Side-chain changes in a minibinder against a Naegleria protein

The target is a carboxymuconolactone decarboxylase-like domain-containing protein from Naegleria.

Target sequence: MPVSQDLEEKVKSMFGFVPNSLAEMCKDPFTIQVYLQGINLKKEHATLTFIQRHIVEYITSSLNGDEYCIQMHAKFLKTKAGFTVDELNEMKYGGLPSATSHPDVIPIIKLVRTVINKKGKLTNEDILQFENMKITRDQMYEVITSIHLKSIQNYVNNLSNPLLDERFADNSSQIQTQSSSSQQRK

Starting binder sequence: NEILEMMLKALEKAKNSKDKQEIFDIAFVVREELYYGGYKQGYTTEEIVEMFAEFMKTIDEILEKQ

Predicted complex (target, then binder):
Amino acid sequence: MPVSQDLEEKVKSMFGFVPNSLAEMCKDPFTIQVYLQGINLKKEHATLTFIQRHIVEYITSSLNGDEYCIQMHAKFLKTKAGFTVDELNEMKYGGLPSATSHPDVIPIIKLVRTVINKKGKLTNEDILQFENMKITRDQMYEVITSIHLKSIQNYVNNLSNPLLDERFADNSSQIQTQSSSSQQRK
Amino acid sequence: NEILEMMLKALEKAKNSKDKQEIFDIAFVVREELYYGGYKQGYTTEEIVEMFAEFMKTIDEILEKQ
Repeated sequence: MPVSQDLEEKVKSMFGFVPNSLAEMCKDPFTIQVYLQGINLKKEHATLTFIQRHIVEYITSSLNGDEYCIQMHAKFLKTKAGFTVDELNEMKYGGLPSATSHPDVIPIIKLVRTVINKKGKLTNEDILQFENMKITRDQMYEVITSIHLKSIQNYVNNLSNPLLDERFADNSSQIQTQSSSSQQRK
Repeated sequence: NEILEMMLKALEKAKNSKDKQEIFDIAFVVREELYYGGYKQGYTTEEIVEMFAEFMKTIDEILEKQ
């Protein structure tokens, strides 16, 4: 059996199917194995809720411009966490959701953006502010690790442009994408 | 136990669903809950993968009959 088929079987056992993004990642045994081991360790040692984790990954994917993961995480946040399309669009483009049902995501959004924008070079004032929002140093490291683990998938997707899987599609509404309505011209 | 009860309730919901997207969402949520809760209950990664694989065999059968 080819090595890539063995790795796809492992992905299938973990995810229930082989997402198109991970099928592409399986073409490089180092990349997919680092990724899979990382996500298992992350879940084993998680202190963030799975809603907060999806928020970390949504914000990271938005900042990295990976539409595949943006749509996947948006569907989960809308369907299972009750975020509206307007809130998801706000978060995608740098804003904050009202988050009335999940107020504990607001510090997480701010932390992800601060970490990425400053490349981890948080000042003592930054650290104190997040500690006052009840984010522990261990959770700051968890967020840093989650950002970079998700970024592996984001960068591979940006290079390979995988088609969004049927299982992740949202037929009722779409998170806003880049278009002529964005008023951006080359 | 609580994990097994969660998974069995999810299979019942999936069996009664006529919406393929709902069944996909059920499976995604079960995966998240099993991995998050399974480690807290002391299951190893290997045990969690096996539990999810057995769950997905049933989900795939349900999907084939849609």

All structures, and every gain, loss or lack of change described here, are computed rather than measured.

The first mutant changes binder glutamate 32 to glutamine and scores below the baseline, the best design so far. Glu32, on the second helix, forms salt bridges with target Lys43 and Arg53. Glutamine instead hydrogen-bonds to target His54 and lies against Phe76, while binder Tyr35 gains a hydrogen bond to the target's Met14 backbone. These contacts apparently cannot replace the charge pairing.

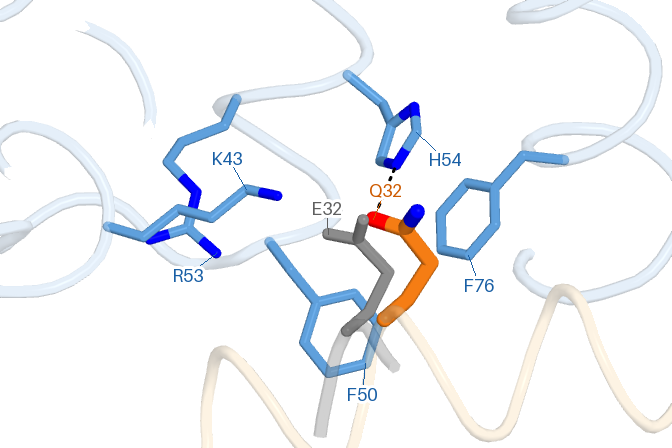
Glutamate 32 to glutamine near target Lys43, Arg53 and His54, with the old side chain gray, the new one orange and target residues blue. Dashes in these pictures mark polar contacts in a single prediction; the text follows the consensus of the predictions, so the two can differ.

Changing glutamate 33 to asparagine and tyrosine 39 to phenylalanine puts the design far below the baseline. Glu33 ordinarily rests on target Phe50, and Tyr39 on target Lys43 and Glu44. The mutant has no reliable modelled placement, so its contacts cannot be read.

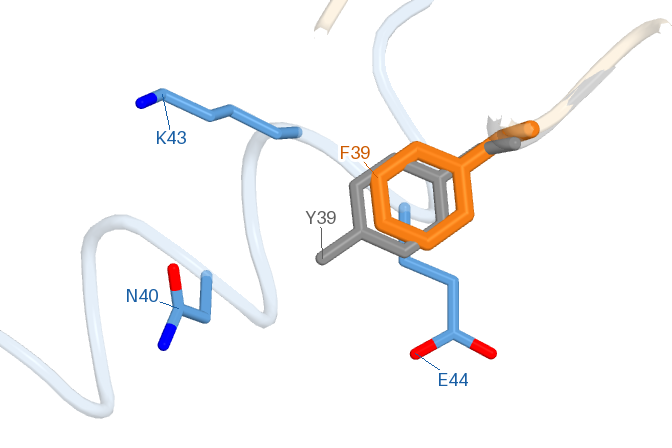
Tyrosine 39 to phenylalanine beside target Asn40, Lys43 and Glu44.

A mutant combining glutamate 32 to aspartate with tyrosine 36 to phenylalanine scores below the baseline. Aspartate keeps the charge but loses the salt bridges, only grazing target Phe50 and His54. Residue 36 moves from target Ala46 to Phe50. Insufficient reach at position 32 is a plausible cause, though the mutations are not separated.

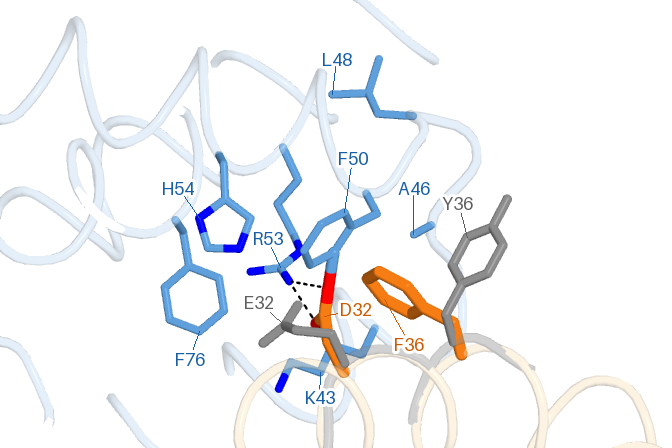
Glutamate 32 to aspartate and tyrosine 36 to phenylalanine among target Lys43, Ala46, Phe50 and Arg53.

With glutamine 21 to aspartate and glutamate 32 to valine, the score falls far below the baseline, and no dependable complex emerges. Gln21 normally hydrogen-bonds to target Lys75 and the Glu166 backbone. Aspartate cannot donate to a backbone carbonyl, and valine cannot form salt bridges, so either could contribute.

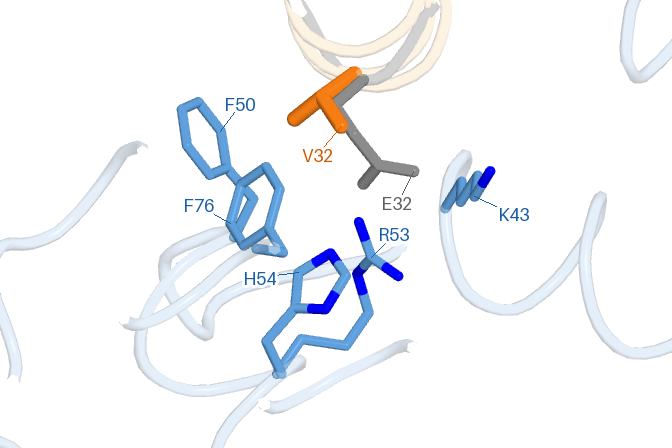
Glutamate 32 to valine, laid onto the earlier pose, near target Lys43, Arg53 and His54.

Lysine 20 to histidine, paired with phenylalanine 24 to glutamate, scores far below the baseline and leaves the binder's position uncertain. Lys20 had formed a salt bridge with target Glu166, while Phe24 lay against Glu166 and Arg167. Replacing a positive charge and an aromatic ring with a mostly neutral group and an acid probably suits Glu166 poorly.

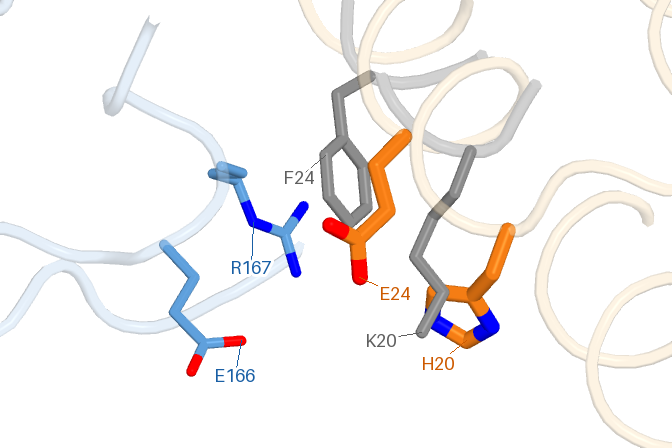
Lysine 20 to histidine and phenylalanine 24 to glutamate beside target Glu166 and Arg167.

Changing tyrosine 39 to isoleucine takes the design below the baseline. Isoleucine still touches target Glu44 but loses Lys43, perhaps because a short, branched chain covers less of this surface than a ring.

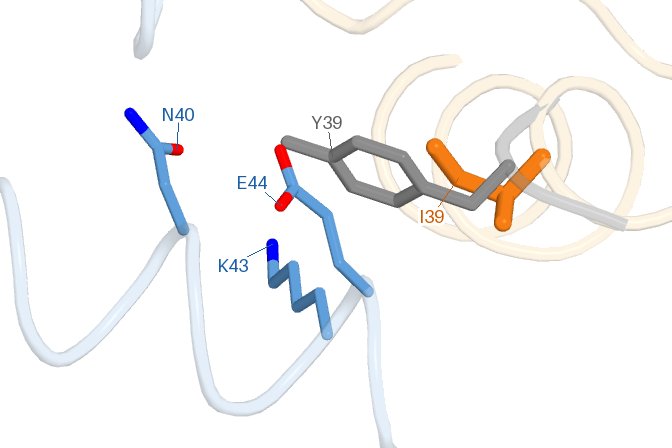
Tyrosine 39 to isoleucine near target Lys43 and Glu44.

On its own, tyrosine 39 to phenylalanine scores below the baseline. The ring still meets target Lys43 and Glu44, so the contacts do not explain the loss; the hydroxyl may suit these charged surroundings. The drop is smaller than when Asn33 accompanied it, suggesting that the mutation at position 33 added to that loss.

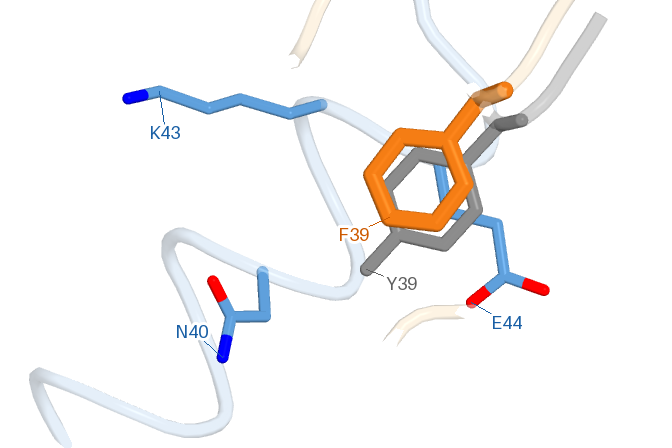
Tyrosine 39 to phenylalanine against target Lys43 and Glu44.

The mutant with arginine 31 to glutamine and tyrosine 39 to histidine lands below the baseline. Arg31 touches target Met14 and Phe15 and hydrogen-bonds to the Met14 backbone, but sits near the like charge of target Lys43. Glutamine removes that charge and keeps only the Phe15 contact, while binder Tyr35 picks up a bond to the Met14 backbone. His39 loses Lys43, as isoleucine did. Either loss may matter.

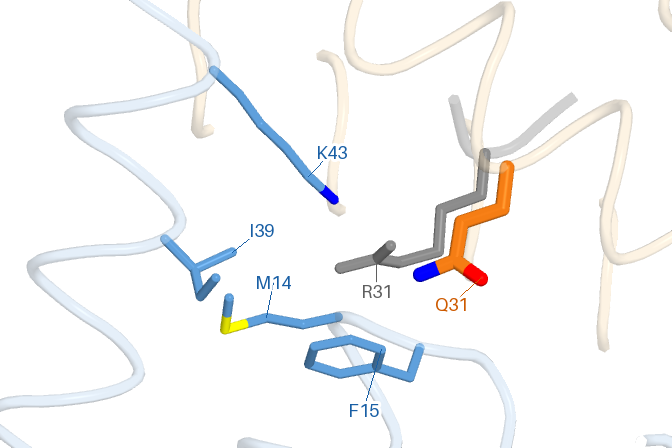
Arginine 31 to glutamine near target Met14, Phe15 and Lys43.

Combining phenylalanine 24 to leucine with tyrosine 39 to histidine scores far below the baseline, with no trustworthy binding geometry. Both side chains shrink, which may reduce coverage of target Glu166 and Arg167 at one end of the helix and Lys43 at the other.

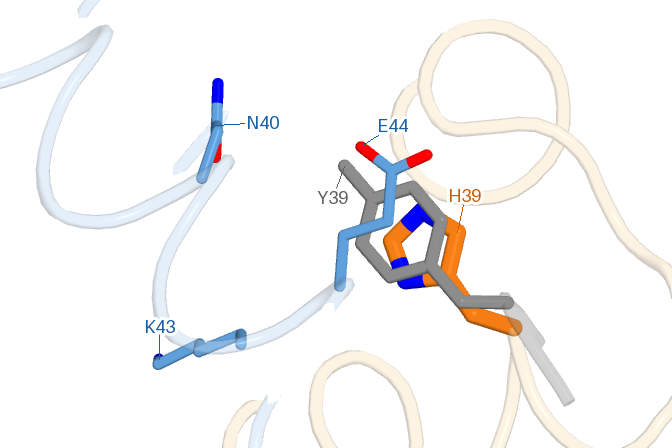
Tyrosine 39 to histidine beside target Lys43 and Glu44.

Phenylalanine 24 to arginine, with methionine 56 to isoleucine, leaves the design far below the baseline and without a convincing placement. Arginine would bring positive charge beside target Arg167, and isoleucine stiffens a third-helix side chain that rested on target Gly16. Their effects cannot be disentangled.

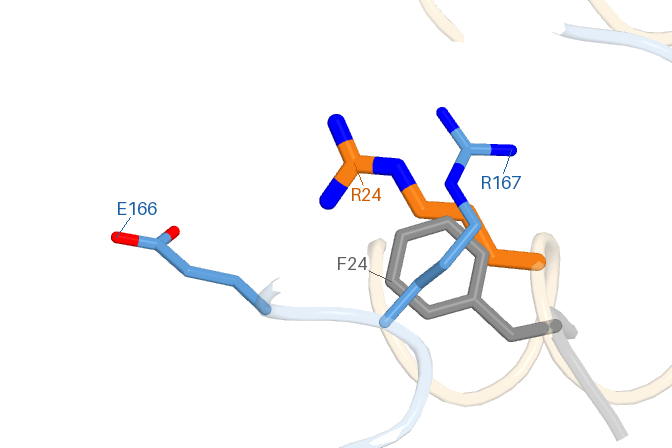
Phenylalanine 24 to arginine near target Glu166 and Arg167.

The mutant changing phenylalanine 24 to tryptophan scores above the baseline and replaces it. Tryptophan lies against the same target residues, Glu166 and Arg167, and its broader ring probably covers them better. This fits the losses in every mutant lacking an aromatic here, although each carried another mutation. Binder Gln21 also shifts, leaving target Lys75 and Glu166 to touch Arg167 and hydrogen-bond to its backbone.

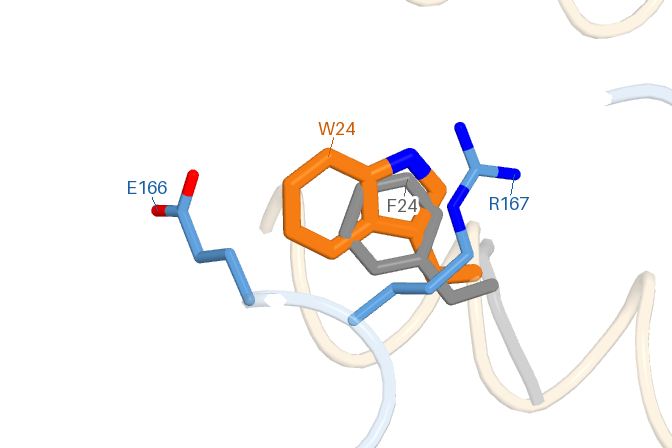
Phenylalanine 24 to tryptophan against target Glu166 and Arg167.

On the Trp24 design, arginine 31 to phenylalanine with glutamate 33 to tyrosine scores far below the baseline. No reliable arrangement is predicted. Phenylalanine cannot supply Arg31's hydrogen bond to target Met14, and tyrosine cannot keep the salt bridge that Glu33 makes with target Lys80 in this baseline.

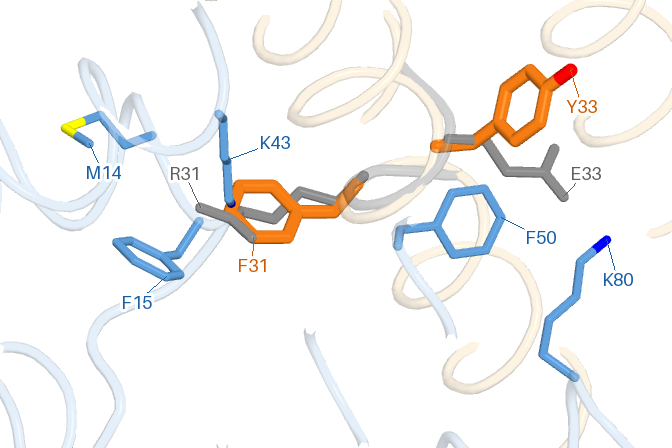
Arginine 31 to phenylalanine and glutamate 33 to tyrosine, laid onto the earlier pose, near target Met14, Phe15, Phe50 and Lys80.

Changing glutamate 32 to tryptophan drops the score far below the baseline. Here Glu32 pairs with target Lys43 and Arg53, hydrogen-bonds to His54 and touches Phe76. Tryptophan meets Phe50, His54 and Phe76 but makes none of the polar bonds, and binder Glu33 loses contact with Phe50. Despite its aromatic lining, this site seems to need a carboxylate.

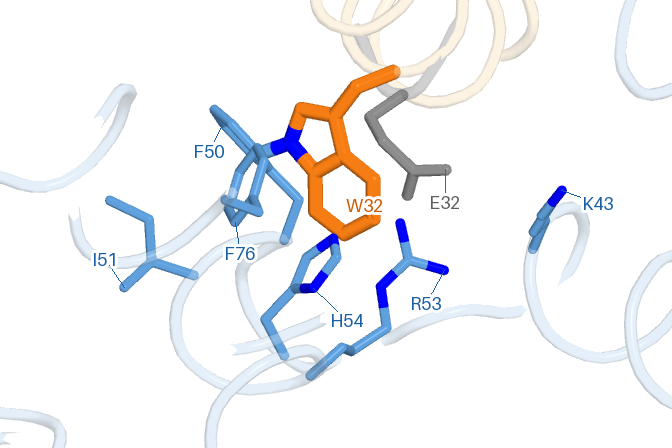
Glutamate 32 to tryptophan among target Phe50, Arg53, His54 and Phe76.

A mutant carrying arginine 31 to alanine and tyrosine 39 to threonine scores far below the baseline. Alanine scarcely reaches target Met14 and loses the backbone bond, while threonine retains only target Glu44. Binder Phe28 gains contact with His54, but binder Gln21, Glu32 and Tyr36 lose their packing against Arg167, Phe76 and Phe50, respectively. The smaller side chains appear to loosen the wider interface.

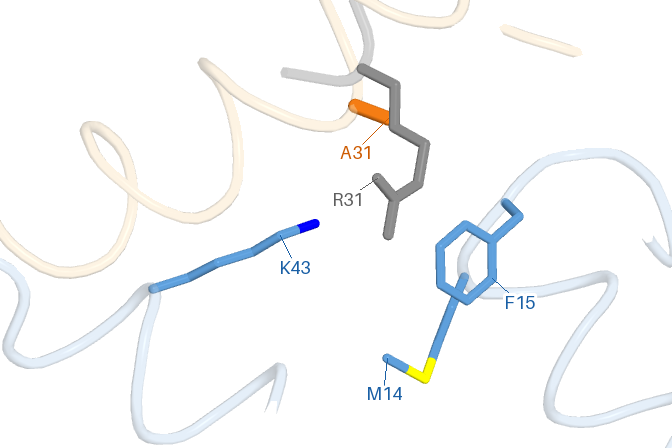
Arginine 31 to alanine near target Met14, Phe15 and Lys43.

With glutamine 21 to tryptophan and glutamate 32 to isoleucine, the design ends up far below the baseline, its docking unresolved. Tryptophan puts bulk where Gln21 bonded to the target's Arg167 backbone. Isoleucine removes the charge facing Lys43 and Arg53, probably a sizeable part of the loss given the other substitutions there.

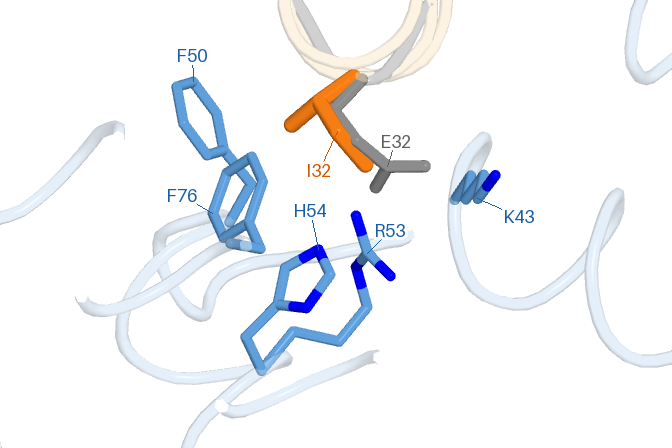
Glutamate 32 to isoleucine, laid onto the earlier pose, near target Lys43, Arg53 and His54.

Phenylalanine 28 to tyrosine, together with valine 49 to glutamate, scores above the baseline, and both are kept. Phe28 rested on target Phe76; tyrosine also meets His54, Lys75 and Phe168 and hydrogen-bonds to the Met72 backbone. On the third helix, Val49 touched target Ser13, whereas glutamate forms a salt bridge with Lys10 and lies against Met14. Each adds a polar partner while still packing, so either could account for the gain.

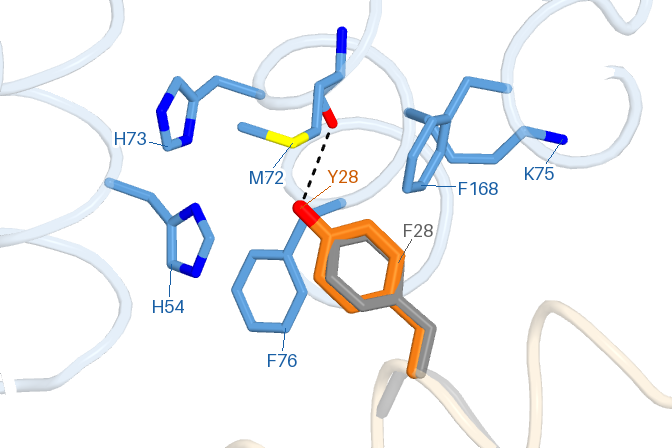
Phenylalanine 28 to tyrosine among target His54, Met72, Lys75, Phe76 and Phe168.

Changing valine 29 to leucine and arginine 31 to asparagine lifts the score above this baseline, and both are carried forward. Valine touched target Lys80, while the longer leucine also reaches Phe50 and Phe76. Asparagine gives up packing on target Met14 and Phe15 but keeps the Met14 backbone bond, without placing positive charge near Lys43. Added hydrophobic contact and reduced repulsion could both help. Elsewhere in the binder, Gln21 returns to Lys75 and Glu166, Glu32 gains Phe50, and Tyr28 loses its Met72 bond and Lys75 contact, so that bond appears dispensable.

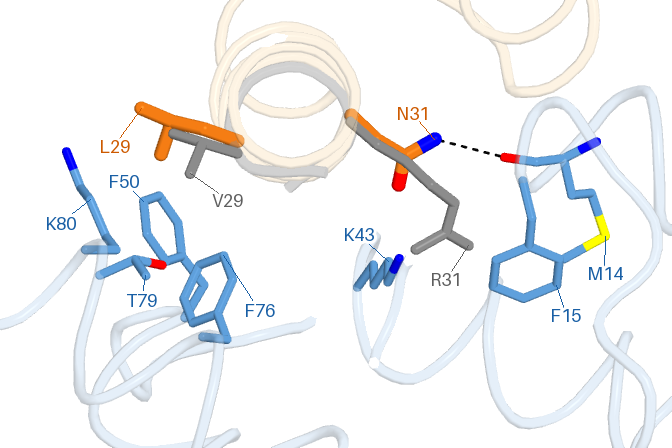
Valine 29 to leucine and arginine 31 to asparagine near target Met14, Lys43, Phe50, Phe76 and Lys80.

This design, with Trp24, Tyr28, Leu29, Asn31 and Glu49, is the best overall. It scores far above the starting binder, and its interface is predicted with confidence.

Final binder sequence: NEILEMMLKALEKAKNSKDKQEIWDIAYLVNEELYYGGYKQGYTTEEIEEMFAEFMKTIDEILEKQ

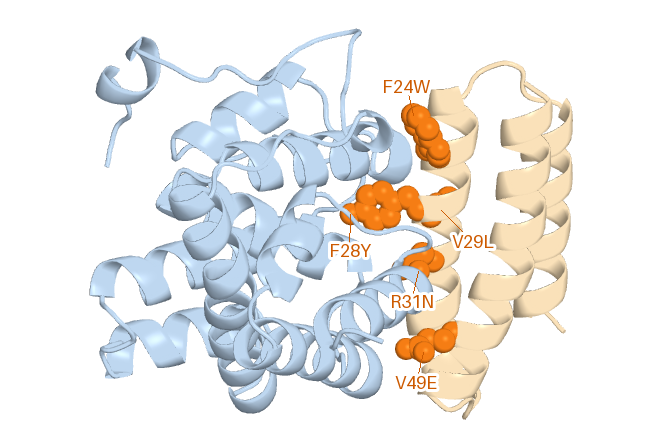
The final complex, with the target pale blue, the binder pale orange and side chains that differ from the start as orange spheres.

The predictions favor an interface carried mainly by the binder's second helix. Position 32 calls for glutamate, which in the final model pairs with target Arg53 and hydrogen-bonds to His54. Position 24 favors a broad aromatic over target Glu166 and Arg167, and position 39 favors tyrosine against Lys43 and Glu44. Binder Lys20, Gln21 and Asp25 supply polar partners for target Glu166 and Lys75, though none was tested alone.

With support only from paired mutations, the predictions also favor Tyr28 and Leu29 against the target's aromatic patch around Phe76, a neutral hydrogen-bond donor at position 31 that reaches the Met14 backbone, and an acid at position 49 facing Lys10. They argue against shortening or neutralizing Glu32, losing the ring at position 24, shrinking Tyr39 or removing its hydroxyl, and, less certainly, replacing Glu33 or giving up the backbone bond at position 31.